Q: The target is mouse Prolactin-3D1: SKPTAMVPTEDLYTRLAELLHNTFILAADVYREFDLDFFDKTWITDRTLPLCHTASIHTPENREEVHETKTEDLLKAMINVSISWKEPLKHLVSALTALPGASESMGKKAADIKGRNLVILEGLQTIYNRSQANIEENENFDYPAWSGLEELQSPNEDTHLFAVYNLCRCIKRDIHKIDSYIKVLRCRVVFQNEC

The starting design is an 83-residue minibinder: MKIEIIPDIDVFIIKEEGVKYVILDVNDSSIEVSLDASLEEVREAAEEQIDKALDAYDAETSDENYEEVVEELLERFERLRKN

Co-folded model of the target and the binder:
């Protein structure tokens, strides 16, 4: 029979963990395909890798910091990262789909990642809202703006390719971080005191 | 109860003051390795970084995933050095 109750929070964490794991695999595949096709060009070795636009969103980076970060703060950080990717993913899909020499699969995988990011965001927001009794539901999340559009639209081929490369690199890194954190949070729900 | 994470890796070159270095990045934590390093030295560095990254989350990964990540890192390093 069809369920008539809300999905239990533990089940949402499980579904999110599976979705994030598989989304990381997709992001890693896109990055690897780009790397194999374009990385050997000298333009990448002569440039300094920029910080990802999400670098200003604090996320734990070691065991002590992970342990000390409250569930709601980690969820908020994850939501901010996911929201900050809505706009750049739209442009990444367009760029990879139009890129001469790129495999057709990269654009399709990027579009899949974009769609999955929306589902991930919805799931994270659902969990966050359940944990925030009497808290303003329309709280404005303060996520960083993406400022890479000019480089992505550059007529200079090397600037354009480097911008695409950086988006692929950064989405892979950020999805991996969210995937790691959802696993920590799921562990906290299941084991309550060991994560 | 350890969580399971597949380490995220990247291998790239940076240039600082005219000198090139290879960066081995695992879970957003990097180490510089000489372009002239032996594959054994690179493997040891990679394994050390992977172990540190897993420890940071009190995490583990399967032997198969671990080996695949190491081999991917070595393959990318070799490709960089060849060019």
């Amino acid at each position: 029979s069809k369920p008539t109750a809300m999905v239990p929070t533990e089940d949402l964490y499980t579904r999110l963990a599976e979705l994030l794991h598989n989304t990381f695999i997709l992001a890693a595949d896109v990055y690897r395909e780009f790397d194999l096709d374009f990385f050997d060009k000298t333009w990448i070795t002569d440039r300094t890798l920029p910080l990802c636009h999400t670098a200003s969103i604090h996320t734990p980076e070691n065991r002590e910091e992970v342990h000390e970060t409250k569930t709601e703060d980690l969820l908020k950080a994850m939501i901010n990262v996911s929201i900050s990717w809505k706009e750049p993913l739209k442009h990444l899909v367009s760029a990879l789909t139009a890129l001469p020499g790129a495999s057709e699969s990269m654009g399709k995988k990027a579009a899949d990642i974009k769609g999955r990011n929306l589902v991930i965001l919805e799931g994270l927001q659902t969990i966050y809202n359940r944990s925030q009794a009497n808290i303003e539901e329309n709280e404005n999340f303060d996520y960083p703006a993406w400022s890479g559009l000019e480089e992505l639209q550059s007529p200079n081929e090397d600037t354009h390719l480097f911008a695409v490369y950086n988006l692929c690199r950064c989405i892979k890194r950020d999805i991996h971080k969210i995937d790691s954190y959802i696993k920590v949070l799921r562990c906290r729900v299941v084991f309550q005191n060991e994560c | 109860m350890k969580i399971e994470i597949i380490p995220d890796i990247d291998v790239f070159i940076i240039k600082e003051e005219g000198v090139k270095y290879v960066i081995l990045d695992v879970n957003d934590s990097s180490i510089e390795v000489s372009l002239d390093a032996s594959l054994e030295e690179v493997r040891e560095a990679a394994e050390e970084q992977i172990d540190k990254a897993l420890d940071a989350y009190d995490a583990e990964t399967s032997d198969e995933n671990y080996e695949e990540v190491v081999e991917e890192l070595l393959e990318r390093f070799e490709r960089l050095r060849k060019n």

How does it sit?

A: Its opening loop and first strand lie along the target's helices, with binder I6 against target H21 and binder D8 paired with target K172. Its first helix meets target R63 and S180, and its second reaches target R32, D35 and F39. All structures and binding changes here are computed, not measured. Each round makes swaps in the template, the best binder so far.

Q: Take D8R, K15T and Y57Q. D8 touches target F24, H176 and K172, K15 grazes target T45 and D46, and Y57 rests on target S180 and Y181. What happens to binding?

A: It is predicted to become far weaker, so the template stays. The binder cannot be placed reliably. Reversing the charge beside target K172 is a plausible cause, but the swaps cannot be separated.

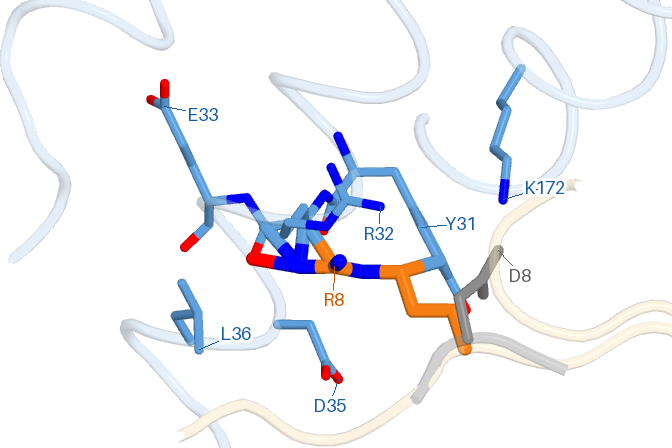
D8R near target Y31, R32, D35 and K172, with the old binder overlaid on the new pose (old side chain gray, new orange, target blue). Here and below, any dashes link polar atoms that lie close in one sampled model; a bond that most other predictions lack is treated as absent in the text.

Q: E72 forms a salt bridge with target R32. Which way does E72Y shift affinity?

A: Neither way appreciably, by prediction, and the swap is dropped. The tyrosine lies against target Y31 and R32 and hydrogen-bonds to target D35, perhaps offsetting the lost charge pair.

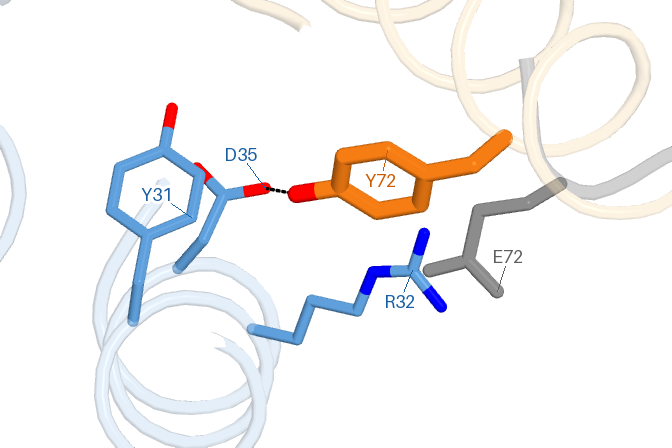
E72Y with target Y31, R32 and D35.

Q: Do E4Q, D8Q, D55V and D58Y improve or spoil binding? E4's backbone bonds to target K183, D8 pairs with target K172, and D55 and D58 both pair with target R63.

A: They spoil predicted binding badly and are discarded. No dependable pose emerges. Removing four acids, three of them paired with basic residues, probably costs too much attraction.

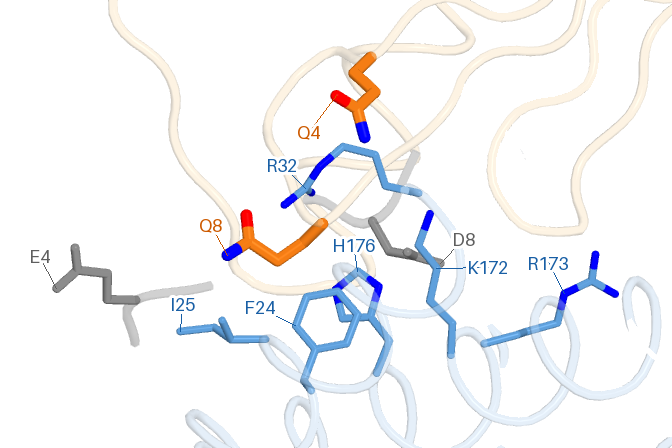
D8Q and E4Q with target F24, K172, R173 and H176.

Q: Would E16K, D25S and D55E improve on the template? E16 has no lasting contact, D25 skims target R173, and D55 bridges to target R63.

A: Yes, a predicted improvement, and this becomes the template. None of the new side chains holds the target steadily, so the contacts don't explain the gain.

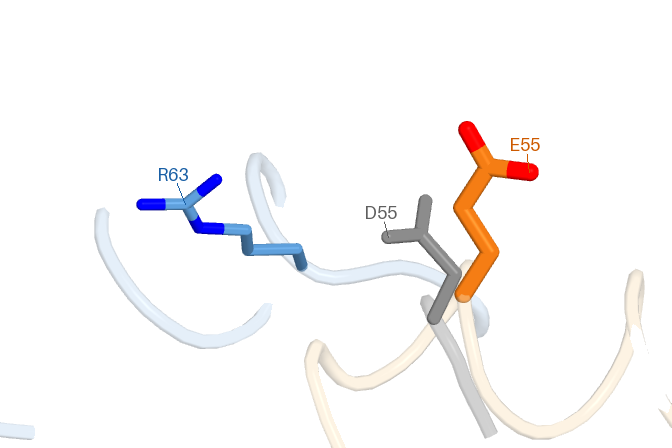
D55E with target R63.

Q: What is the expected effect of K15S, D28S, Y57F and N83Q? K15 brushes target T45 and D46, D28 pairs with target R173, Y57 touches target S180, and N83 meets target F39.

A: Binding is expected to diminish, so none is kept. F57 touches target V66, S180 and Y181, and Q83 reaches target D40, but S28 has no steady partner. Losing its salt bridge, and binder E72's to target R32, may outweigh those additions.

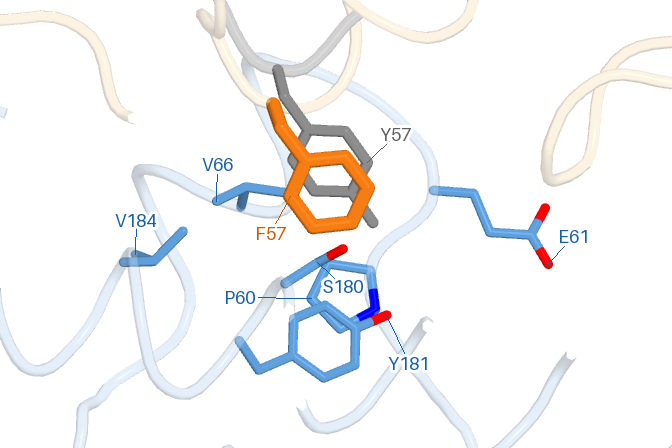
Y57F with target V66, S180, Y181 and V184.

Q: Y57 still rests on target S180. Tighter or looser after Y57M alone?

A: Tighter, as modelled, and M57 joins the template. It reaches target V66 and Y181 as well as S180, suggesting that a flexible, nonpolar chain fits well between these helices.

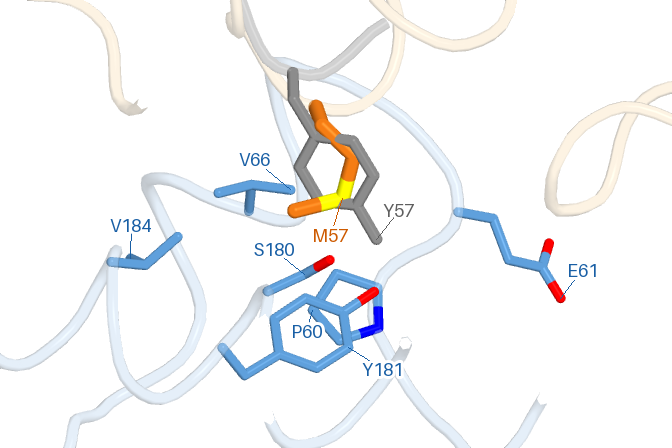
Y57M with target V66, S180, Y181 and V184.

Q: L80 leans on target F39. What does L80V do to binding?

A: Predicted binding hardly changes, and L80 stays. Valine still touches target F39, so a smaller hydrophobic side chain seems sufficient.

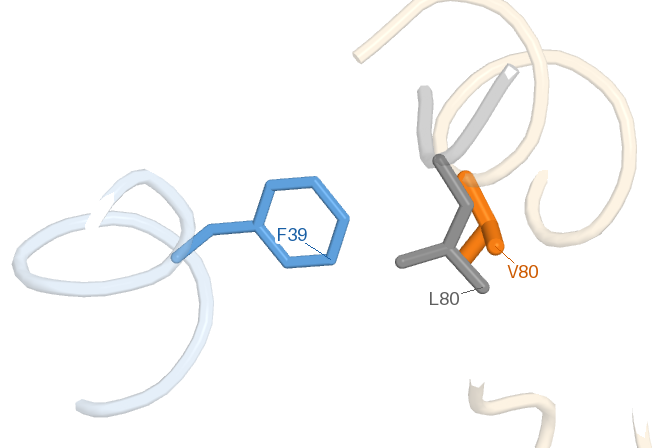
L80V with target F39.

Q: F12 touches target L49, M57 touches target V66, S180 and Y181, and N65 and N83 now lack steady partners. Where do F12N, M57Y, N65T and N83L move affinity?

A: Slightly upward in the prediction, and all four carry forward. N12 keeps target L49 and hydrogen-bonds to target Y165. Y57 spreads across target E61, N62, R63, S180 and V184, L83 meets target F39, and T65 stays free. The added hydrogen bond and nonpolar contact may help, though no swap can be credited alone.

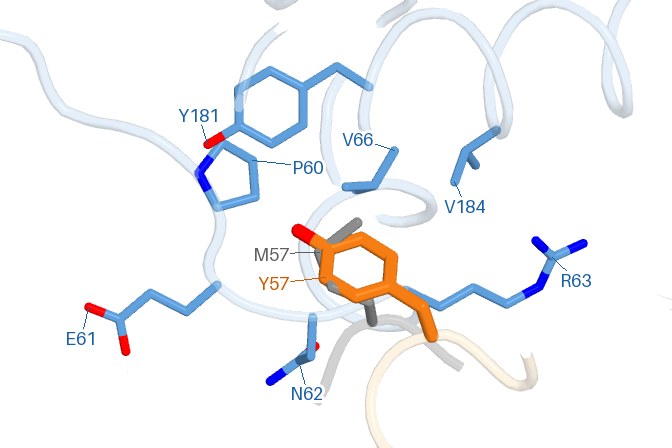
M57Y with target E61, N62, R63, V66, Y181 and V184.

Q: Do I23Y, N27D, A56F and E68A beat the template? I23 and E68 make no stable contact, N27 grazes target H176, and A56 bonds backbone to backbone with target R63.

A: No, they are predicted to be roughly equal and are left out. D27 hydrogen-bonds to target H176, while F56 covers target P60, E61, N62 and V66 but loses the backbone bond. These changes may cancel.

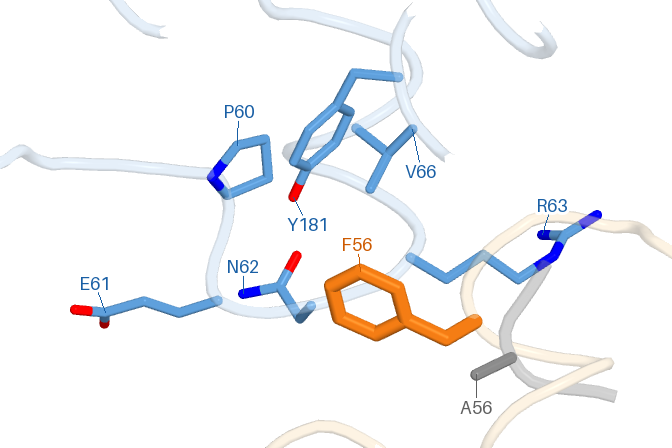
A56F with target P60, E61, N62, R63 and V66.

Q: What should I expect from I5H, A56E and D58E? I5 sits on target S180, A56 has that backbone bond, and D58 only brushes target R63.

A: Much weaker predicted binding, so the template stands. H5 bonds to target H176, and E56 and E58 both engage target R63, yet binder D28 loses its bridge to target K177. Replacing nonpolar I5 with a polar ring may unsettle the fit, but the cause is uncertain.

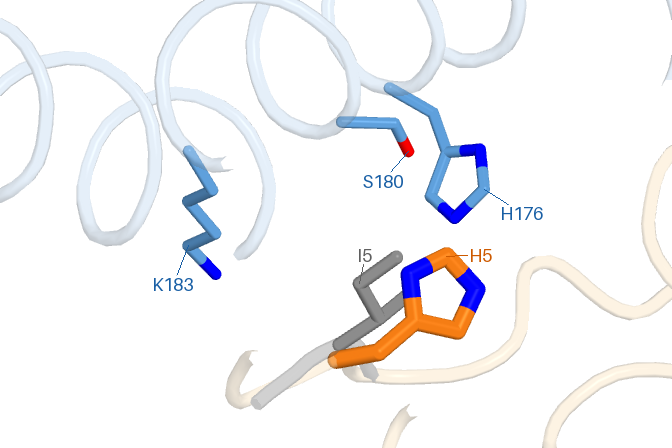
I5H with target H176, S180 and K183.

Q: Tighter or looser with I6K, N27D, Y57F and R81K? I6 nestles against target H21, F24 and I25, N27 skims target H176, Y57 spans target E61 to R63 plus S180 and V184, and R81 has no steady partner.

A: Looser, by prediction, and nothing carries over. D27 bonds to target H176 and F57 shifts toward target V66 and Y181. K6 keeps only its backbone bond to target H176, suggesting that a charge suits the largely hydrophobic patch poorly, although the other swaps may contribute.

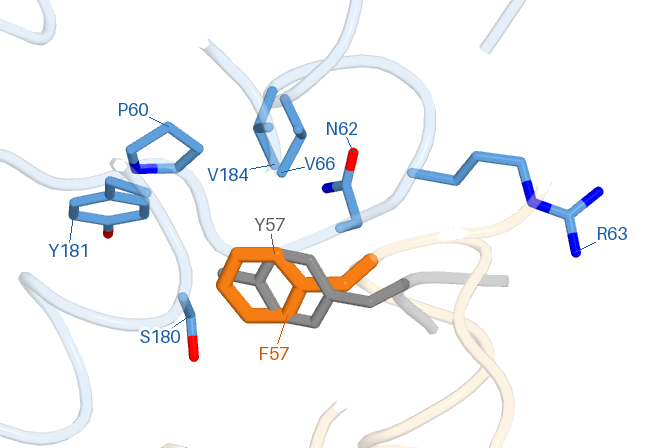
Y57F with target N62, R63, V66, S180, Y181 and V184.

Q: I14 has no lasting target contact. What follows from I14N?

A: Essentially no change in computed binding, so I14 remains. N14 hydrogen-bonds to the backbone of target L49, but binder I6 slips from target H21 and F24, possibly an even trade.

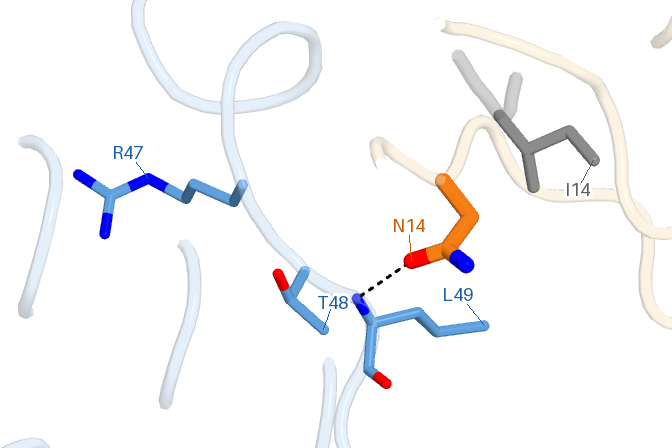
I14N with target R47, T48 and L49.

Q: Which way does affinity go with N12F, S25E, A56F and L83N? N12 contacts target L49 and Y165, S25 is unengaged, A56 bonds to target R63, and L83 touches target F39.

A: Downward, as predicted, and the template holds. F56 again covers target P60 to N62 and V66, and E25 finds no partner. F12 lacks the bond to target Y165, and N83 scarcely reaches target F39. Since A56F was tolerated earlier, those two reversions are plausible causes.

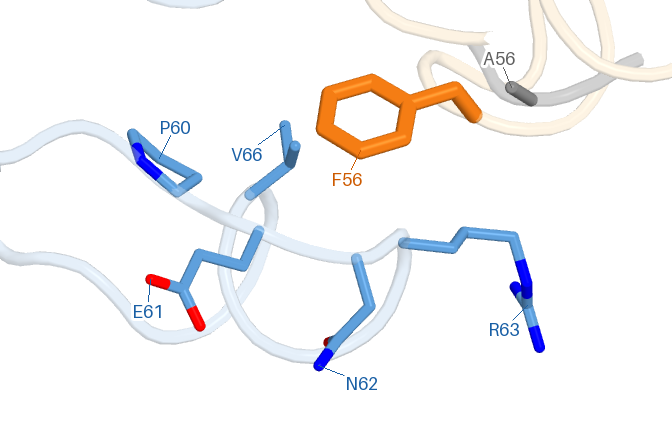
A56F with target P60, E61, N62, R63 and V66.

Q: Do N12F, I14E, L35P and R76Q help or hurt? N12 and R76 both hydrogen-bond to target Y165, R76 also pairs with target D35, and I14 and L35 lack stable contacts.

A: They hurt predicted binding and are set aside. F12 keeps only target L49, Q76 just grazes target R32 and D35, and E14 and P35 stay unengaged. The lost polar links may be responsible, though proline could also distort its loop.

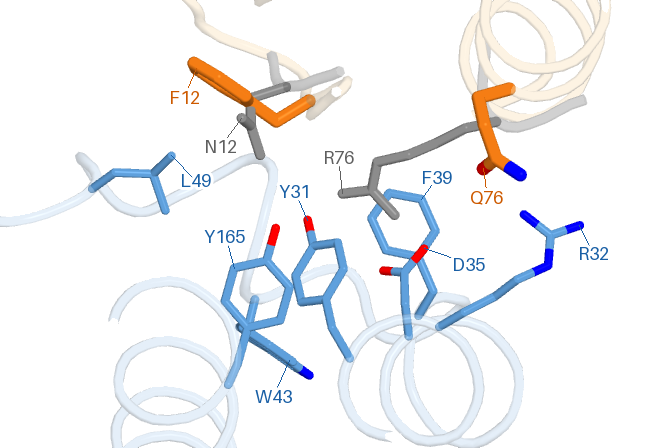
R76Q and N12F with target R32, D35, L49 and Y165.

Q: Which design comes out best overall?

A: The template from round eight, predicted to bind far better than the start. It carries F12N, E16K, D25S, D55E, N65T and N83L, with tyrosine back at 57: MKIEIIPDIDVNIIKKEGVKYVILSVNDSSIEVSLDASLEEVREAAEEQIDKALEAYDAETSDETYEEVVEELLERFERLRKL

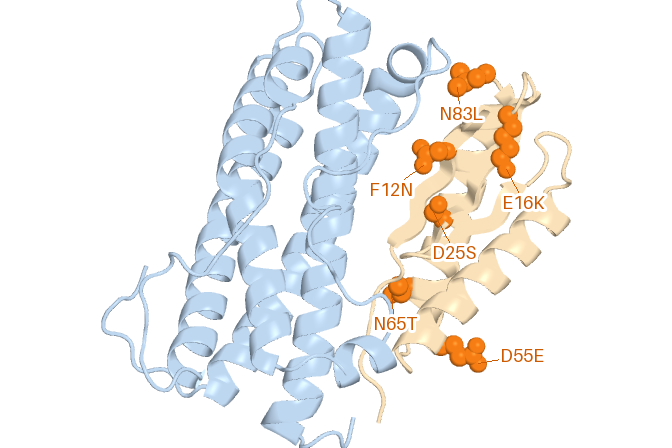
The final complex, with the target pale blue, the binder pale orange and side chains that differ from the start as orange spheres.

Q: So what does this target want from a binder?

A: The predictions favor nonpolar I5 on target S180 and I6 on target H21, F24 and I25, beside an acidic D8 for target K172. They also favor acidic D28 near target K177, polar N12 for target Y165, and basic R76 and R79 for target D35. Target F39 suits hydrophobic residues at binder 80 and 83. Binder 57 takes methionine or tyrosine, with methionine giving the only gain traced to a single swap.

They disfavor removing the acid at binder 8, putting polar or charged residues at 5 and 6, and giving up the bonds to target Y165 and D35, although these lessons all come from grouped swaps. Extra contacts alone often bring no predicted gain.